Client: My target is the cyanophage baseplate Pam3 plug gp18 domain-containing protein, from Enterobacterales.

Target sequence: MLSINEIPLSADNQQFSIAIAGASYKMAVSWRDPVWCLDLFRDDSTPLALALPLVSGADLLAQHIYLNLGFALVVGTDIVGQENPTKTDLGITSHLYVVTE

Starting nanobody, numbered sequentially: QVQLQESGGGLVQPGGSLRLSCAASGSISGLISMGWYRQTPGNQRELVATILSDGITTYADSLKGRFTISRENAENTVYLQMNSLKPEDTAIYYCKYWLLDDLYRVEDYWGQGTQVTVSS

Backbone model:
Amino acid sequence: MLSINEIPLSADNQQFSIAIAGASYKMAVSWRDPVWCLDLFRDDSTPLALALPLVSGADLLAQHIYLNLGFALVVGTDIVGQENPTKTDLGITSHLYVVTE
Amino acid sequence: QVQLQESGGGLVQPGGSLRLSCAASGSISGLISMGWYRQTPGNQRELVATILSDGITTYADSLKGRFTISRENAENTVYLQMNSLKPEDTAIYYCKYWLLDDLYRVEDYWGQGTQVTVSS
């Protein structure tokens, strides 16, 4: 059974700490035209995965399975056929979710 | 393979109510969300409501609290209760299931749609 939580974002460059499955991480989300990108760090700022484009269609961490993080990051959009969050709709009609288990 | 079966559409008078259901056949793993969309002629499908597998719901702003998405205790059935129906609610209503598969892909599964017609 999956546990799913939305990571609340805004359409601004941002960085924050987040607890996922009992461990702490840091994330930075920035607009790098034409897409938003996510950087993932451990709590001590050790980089884990950098410049992950926020795109729908797959777990953002699919090429980082070797890290054994135990969660997936997925992007959804409310508008049918929209593949990526736009510069202005992040956190409004486009969403980032963390999926555990 | 997931197959979706919709029911509950039909003709109803203004002010009336309908309850749509959508059931998925077979065993489902990786369910992220279930939802309802609607489409009128000449327009794209628009979001009506979604429910995450953990129960959190989201609604399109334009519905003014007239529609309620819910799920039964089993994970495979989603409902849309539509109250105080108006002629502008006339549309084909589609359910959608959103899954994360074991190959790390996310997939949309759509029903074939059920017609809702609100007229005198």

Consultant: All structures and binding outcomes here are computer predictions, not measurements.

Client: The first step is Tyr104Lys with Arg105Tyr, in CDR3. Tyr104 makes a backbone hydrogen bond with target Asp59 and rests against Ile65, while Arg105 grazes Gly57 and Ala58. What is the impact on binding?

Consultant: Predicted binding strength falls sharply. No reliable pose emerges, so we keep the starting design. Losing the ring at 104 may matter, but either mutation could be responsible.

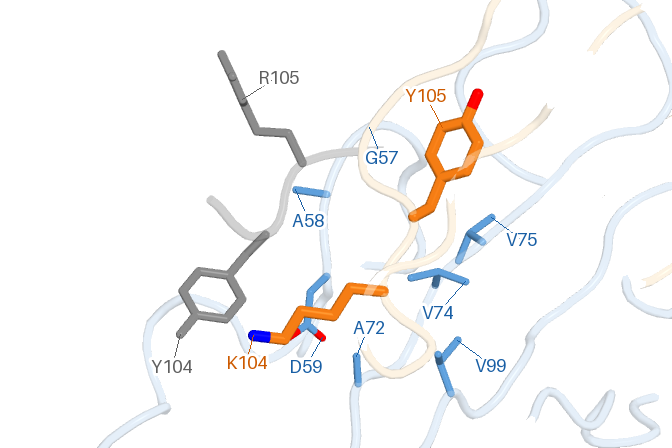
Tyr104Lys and Arg105Tyr overlaid on the earlier pose near target Gly57, Ala58 and Asp59, with old side chains gray, new ones orange and target residues blue. These views use one predicted model apiece and draw its polar contacts as dashes; the discussion ignores those that don't recur across predictions.

Client: Take Leu52Asn in CDR2 with Leu100Val and Val106Leu in CDR3. Leu52 touches target Tyr97, Leu100 touches Val99, and Val106 lies against Gly57 and Val74, bonding backbone to backbone with Gly57. Are these tolerated?

Consultant: Yes, and predicted affinity improves greatly, making this the best design so far. Asn52 hydrogen-bonds to target Glu6, Val100 meets Val74, and Leu106 keeps its predecessor's contacts. The pose shifts: binder Trp98 leaves target Val75, Gly76 and Tyr97, while binder Ile32, Tyr37 and Leu47 gain contacts with Tyr97, Asp78 and Ile79 respectively. An amide plausibly suits Glu6, though the credit cannot be divided.

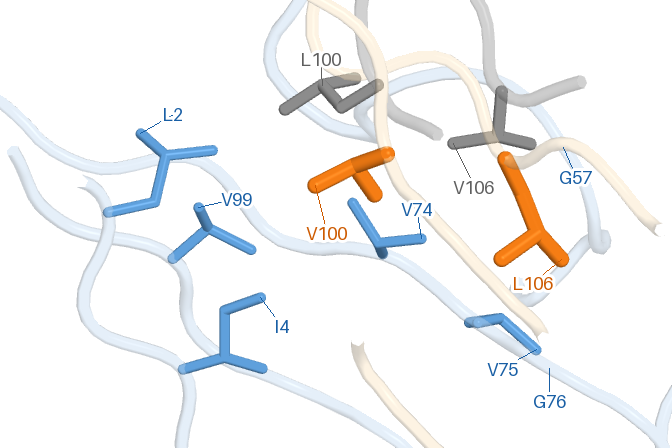
Val106Leu and Leu100Val near target Gly57, Val74 and Val99.

Client: Ile28Thr in CDR1 and Asp101Gly in CDR3 replace residues with no lasting target contact. Where does that variant land?

Consultant: Above the best design so far in predicted binding, so both are carried forward. Neither new residue holds the target, but binder Val100 moves from target Val74 to Leu2 and Ile4. Glycine may let the loop settle differently, although the contacts offer no direct explanation.

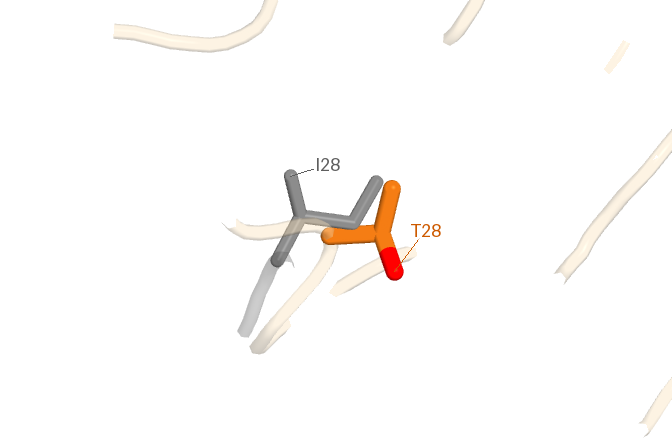
Ile28Thr, with no target residue close enough to draw.

Client: Explain what Asp54Tyr, Thr58Ser and Tyr104Leu do. In CDR2, Asp54 skims target Asn5 and Glu6, and Thr58 hydrogen-bonds to the Ile92 backbone. Tyr104 now lies on Ala72 and Val99 and hydrogen-bonds to Glu101.

Consultant: They severely impair predicted binding. Tyr54 gains packing and a hydrogen bond with target Asn5, but Ser58 lets go and Leu104 retains only Ala72. Binder Ser53 also loses its bond to target Ile4, and Val100 loses Leu2. Leucine lacks tyrosine's reach and hydroxyl, which may contribute.

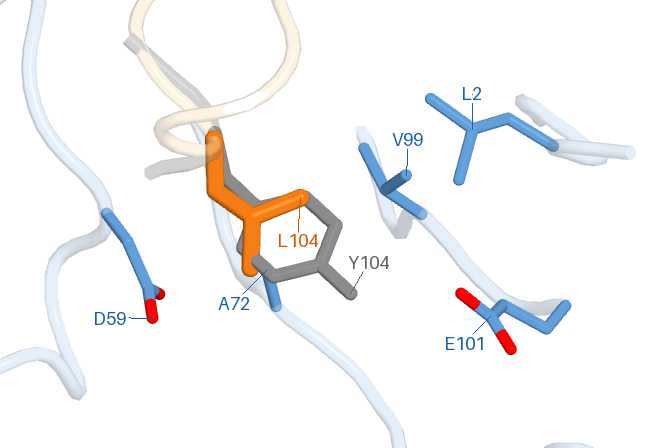
Tyr104Leu near target Ala72, Val99 and Glu101.

Client: I'm considering ordering Val100Phe with Tyr104Leu. Val100 nestles against target Leu2, Ile4 and Val99, and Tyr104 spans Ala72, Val99 and Glu101. Better or worse?

Consultant: Much worse by prediction, with no dependable pose. Phenylalanine may be too bulky for the valine's site, but losing Tyr104 could suffice.

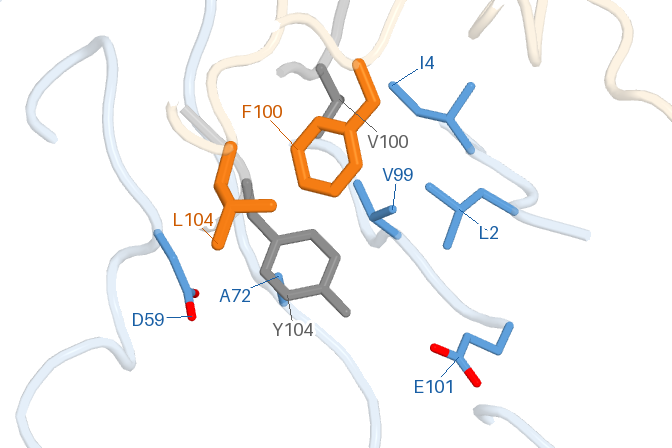
Tyr104Leu and Val100Phe near target Leu2, Ile4, Ala72 and Val99.

Client: Ile32 in CDR1 contacts target Ile4 and Tyr97, and Leu106 holds Gly57 and Val74. What is the impact of Ile32Leu with Leu106Pro?

Consultant: Computed binding strength decreases steeply, and the binder cannot be placed with confidence. Proline has no backbone NH and restricts the chain, so it could disrupt the backbone pairing with target Gly57.

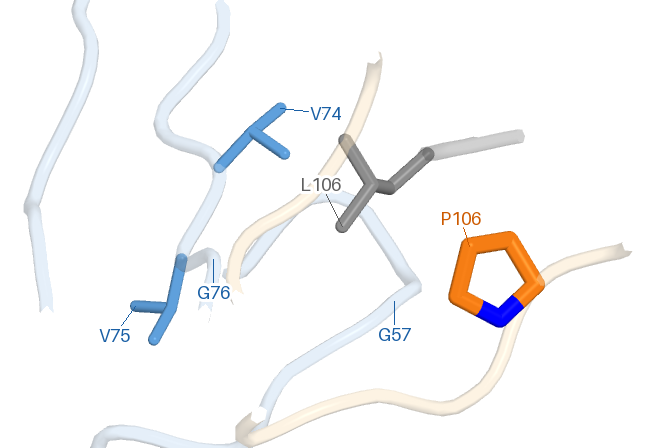
Leu106Pro overlaid on the earlier pose beside target Gly57 and Val74.

Client: Are Ser53Asn, Asp54Glu and Tyr104Lys tolerated? Ser53 hydrogen-bonds to the target's Ile4 backbone, Asp54 brushes Asn5 and Glu6, and Tyr104 reaches Ala72, Val99 and Glu101.

Consultant: No, much of the predicted affinity is lost. Asn53 disengages and Glu54 stays marginal. Lys104 keeps target Ala72 and forms a salt bridge with Glu101, but loses Val99, while binder Val100 slips off Leu2. A charge pair apparently cannot make up for these losses.

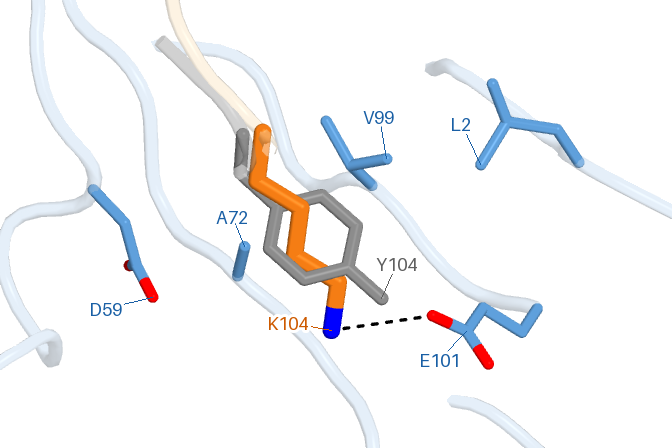
Tyr104Lys near target Ala72, Val99 and Glu101.

Client: Where do Leu31Met, Ser53Ile and Thr58Ile land? Leu31 in CDR1 just reaches target Ile4, while Ser53 and Thr58 bond to the backbones of Ile4 and Ile92.

Consultant: Below the best design so far, in the predictions. Met31 remains peripheral, Ile53 has no stable contact, and Ile58 only skims the target around Ile92. Isoleucine has no hydroxyl, so the lost hydrogen bonds are a likely cause.

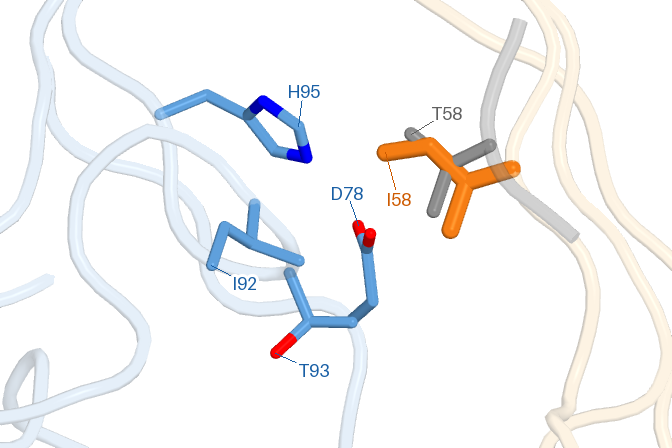
Thr58Ile near target Asp78, Ile92, Thr93 and His95.

Client: Explain the effect of Ile32Val with Tyr104Gln. Ile32 sits on target Ile4 and Tyr97, and Tyr104 engages Ala72, Val99 and Glu101.

Consultant: They greatly weaken modelled binding. Val32 keeps both partners, but the pose moves. Gln104 touches target Ala72 and bonds backbone to backbone with Asp59, giving up Val99 and Glu101. Binder Ser53 loses Ile4 and Val100 loses Leu2, suggesting that the tyrosine helps position the wider interface.

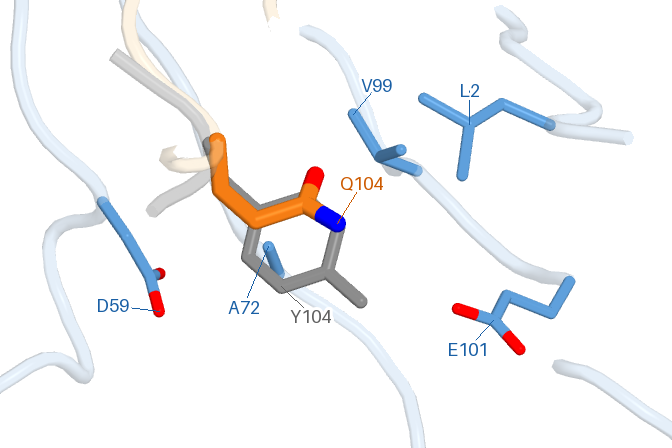
Tyr104Gln near target Asp59, Ala72 and Val99.

Client: Would Ser33Ala, Ser53Met and Tyr104Glu make a better order? Ser33 in CDR1 grazes target Tyr97, Ser53 bonds to Ile4, and Tyr104 contacts Ala72, Val99 and Glu101.

Consultant: No, expected binding drops heavily and no credible pose appears. Glutamate would replace a ring with negative charge near target Glu101 and Asp59. Repulsion is plausible, though the other mutations may contribute.

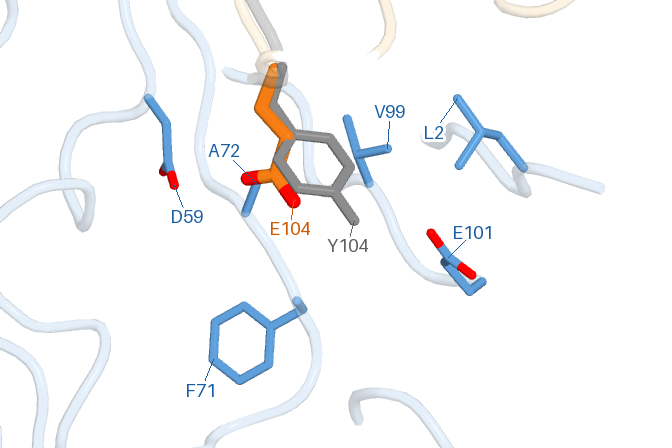
Tyr104Glu overlaid on the earlier pose near target Asp59, Ala72, Val99 and Glu101.

Client: Leu31 lightly touches target Ile4, and Trp98 in CDR3 only brushes Thr77 and Asp78. What is the impact of Leu31Phe with Trp98Arg?

Consultant: Predicted binding strength increases, and this becomes the best design so far. Phe31 stays marginal, while Arg98 hydrogen-bonds to the target's Thr77 backbone. Binder Thr50 loses Asp78 and Ser53 loses Ile4. A flexible, positive donor probably suits this acidic neighborhood better than an underused ring, though the mutations are not separated.

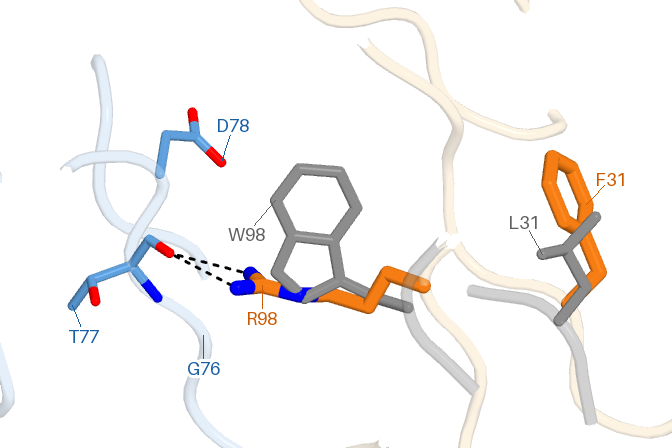
Trp98Arg and Leu31Phe, with target Gly76, Thr77 and Asp78.

Client: Is Thr58Ala with Leu106Arg tolerated? Thr58 bonds to the target's Ile92 backbone, and Leu106 holds Gly57 and Val74.

Consultant: No, computed affinity falls. Arg106 keeps those contacts and adds a hydrogen bond to target Ser56, while binder Arg98 gains Gly76, Tyr97 and a salt bridge with Asp78. However, Ala58 detaches and Val100 loses target Ile4. Those losses, or placing charge beside Val74, may outweigh the gains.

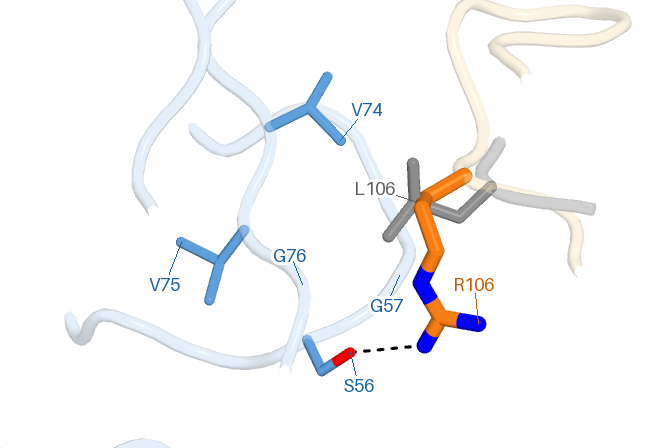
Leu106Arg near target Ser56, Gly57 and Val74.

Client: Where does Phe31Met with Val100Ile land? Phe31 skims target Ile4, and Val100 rests on Leu2 and Ile4.

Consultant: On par in predicted binding, so we keep Phe31 and Val100. Met31 is equally peripheral, and Ile100 extends to target Val74 and Val99. This hydrophobic patch seems to accept a slightly larger branched residue without rewarding it.

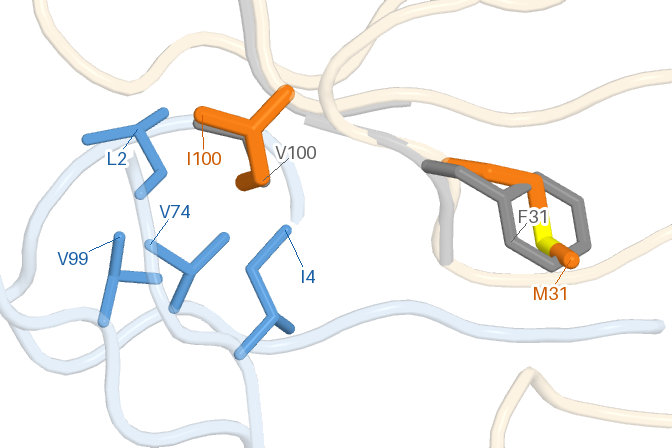
Val100Ile and Phe31Met near target Leu2, Ile4, Val74 and Val99.

Client: Explain what Gly30Val and Leu106Asn do. Gly30 in CDR1 grazes target Leu2 and Ile4, and Leu106 contacts Gly57 and Val74.

Consultant: They impair predicted binding. Val30 settles onto target Leu2 and Ile4, but binder Ile32 loses Ile4. Asn106 keeps Gly57 and trades Val74 packing for a hydrogen bond to the Val75 backbone. Binder Thr50, Ser53 and Asp54 gain contacts too, so the lost hydrophobic packing may matter more.

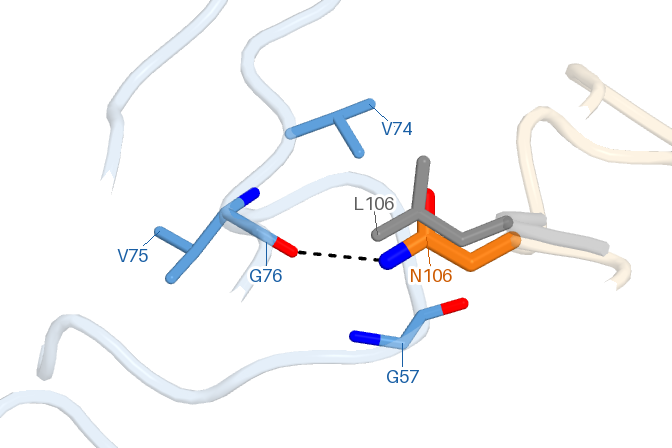
Leu106Asn near target Gly57, Val74 and Val75.

Client: Should I order Ser29Glu with Arg105Ile? Ser29 in CDR1 just reaches target Leu2, and Arg105 brushes Gly57 and Ala58. Better or worse?

Consultant: Neither, predicted binding is about the same, and we leave them out. Glu29 skims target Met1 and Leu2, and Ile105 skims Gly57. Binder Tyr104 gains Asp59, while Val100 loses Leu2 and Leu106 loses Gly57, backbone bond included. The contacts don't explain why those losses cost so little.

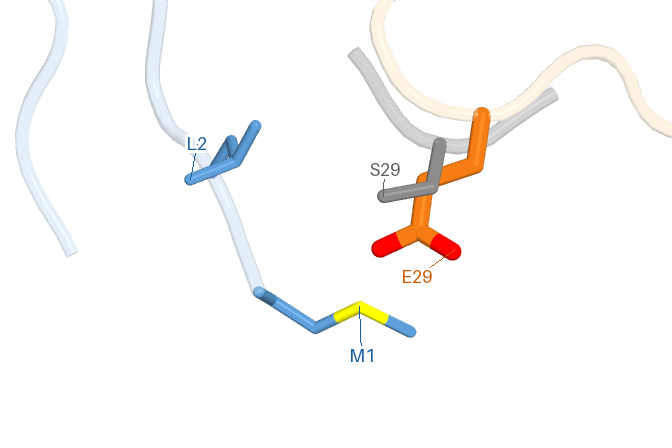
Ser29Glu near target Met1 and Leu2.

Client: What is the impact of Phe31Pro with Leu106Ile? Phe31 lightly touches target Ile4, and Leu106 lies against Gly57 and Val74.

Consultant: Modelled binding strength decreases. Pro31 has no lasting contact. Ile106 keeps the backbone bond to target Gly57 but packs against Val74 and Tyr97. Binder Arg98 gains Gly76 and Asp78, while Val100 loses Leu2. Proline may distort CDR1, but this step alone cannot assign the cause.

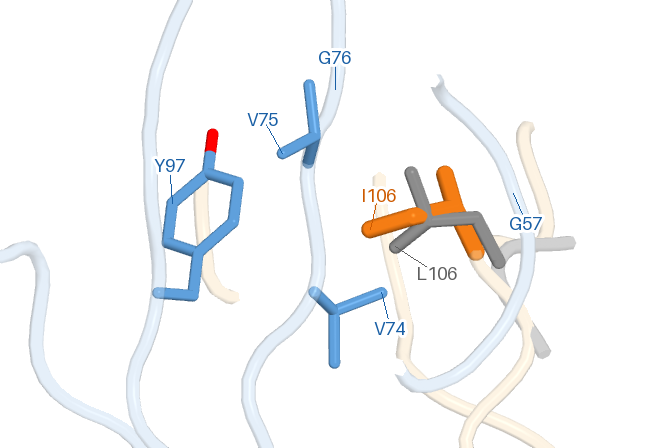
Leu106Ile near target Gly57, Val74 and Tyr97.

Client: Are Asn52Leu and Leu106Thr tolerated? Asn52 hydrogen-bonds to target Glu6, and Leu106 holds Gly57 and Val74.

Consultant: No, the predicted loss of affinity is large. Leu52 touches Glu6 without bonding, and Thr106 retains only its backbone bond to Gly57. Binder Arg98 gains target Gly76 and Tyr97, but Leu47, Thr58 and Val100 lose Ile79, Ile92 and Leu2 respectively. Both swaps look mismatched: a nonpolar group faces a carboxylate, and a small polar one faces a hydrophobic surface.

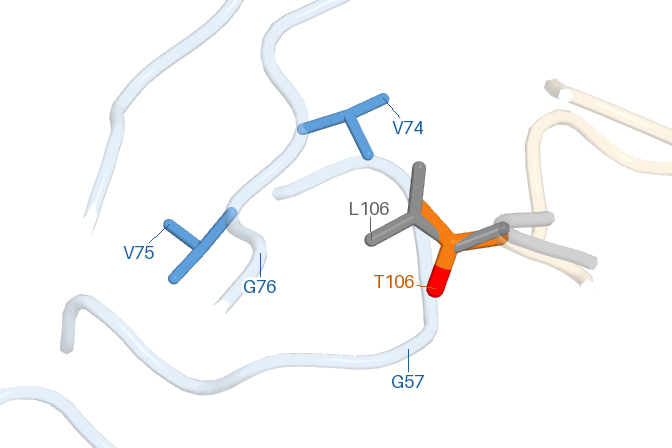
Leu106Thr near target Gly57 and Val74.

Client: Where do Phe31Tyr, Ile32Leu and Arg98Gly land? Phe31 grazes target Ile4, Ile32 sits on Ile4 and Tyr97, and Arg98 bonds to the Thr77 backbone.

Consultant: Below the best design so far in computed binding. Tyr31 and Leu32 preserve the old contacts, while Gly98 makes none that last. Binder Ser53 and Asp54 gain hydrogen bonds along target Ile4 to Glu6, so removing the arginine is the likeliest cause.

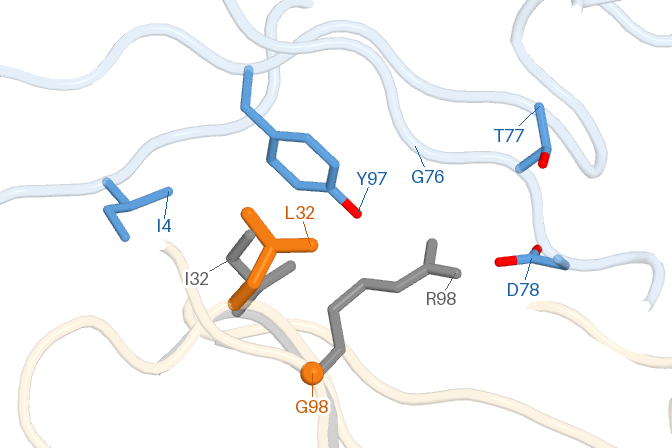
Ile32Leu and Arg98Gly near target Ile4, Thr77, Asp78 and Tyr97.

Client: Explain what Ser29Asn with Leu106Ile does. Ser29 brushes target Leu2, and Leu106 contacts Gly57 and Val74.

Consultant: Predicted binding is essentially unchanged, so neither is kept. Asn29 touches target Met1 and bonds to the Leu2 backbone, while Ile106 keeps Val74 and the Gly57 backbone bond. Binder Tyr104 gains Asp59, and Val100 loses Ile4. Either isoleucine is acceptable here, implicating Pro31 in the earlier decline, or Asn29 offsets its cost.

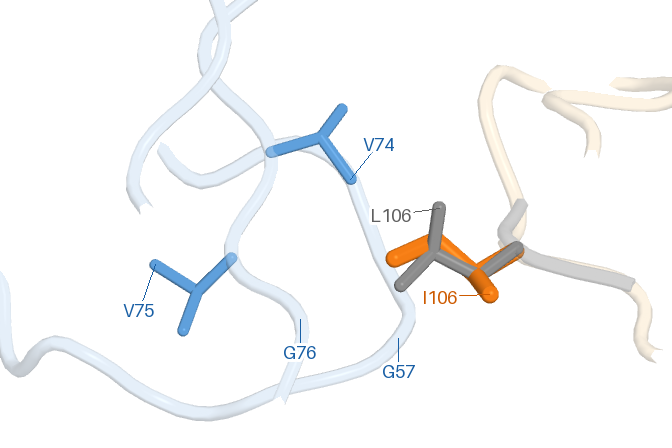
Leu106Ile near target Gly57 and Val74.

Client: Which design is best overall?

Consultant: The one carrying Ile28Thr, Leu31Phe, Leu52Asn, Trp98Arg, Leu100Val, Asp101Gly and Val106Leu. It is predicted to bind far better than the start, with a confidently modelled interface.

Final sequence: QVQLQESGGGLVQPGGSLRLSCAASGSTSGFISMGWYRQTPGNQRELVATINSDGITTYADSLKGRFTISRENAENTVYLQMNSLKPEDTAIYYCKYRLVGDLYRLEDYWGQGTQVTVSS

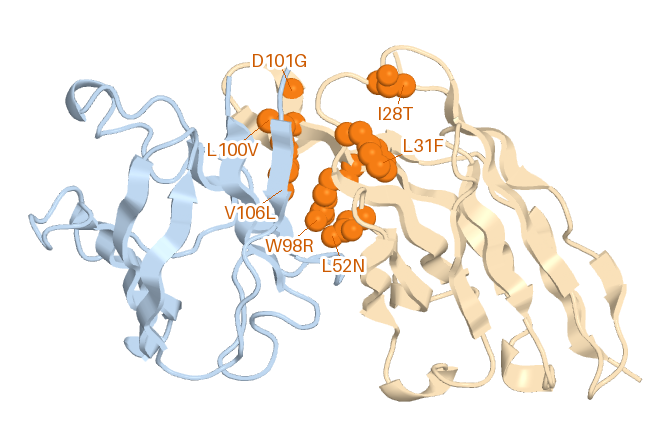
The final complex, with the target pale blue, the binder pale orange and side chains that differ from the start as orange spheres.

Client: What does this target want from a binder?

Consultant: The predictions favor hydrophobic packing on its strands: binder Ile32 on target Ile4 and Tyr97, valine or isoleucine at 100 on Leu2 and Ile4, Tyr104 on Ala72 and Val99, and leucine, possibly isoleucine, at 106 on Val74, with its backbone available to Gly57. Framework residues Tyr37, Leu47 and Trp110, never varied, cover the target's Asp78 to Val80 loop.

Around that core, they favor hydrogen-bonding side chains: binder Asn52 for target Glu6, Thr58 for the Ile92 backbone and Arg98 for the Thr77 backbone. Binder positions 29, 31 and 105 look more permissive.

Because mutations come in groups, individual effects remain inferences. Still, the predictions argue against replacing Tyr104 or Thr58, putting polar residues at 106 or proline at 31 or 106, adding a bulky ring at 100, and trading hydrophobic packing for extra hydrogen bonds.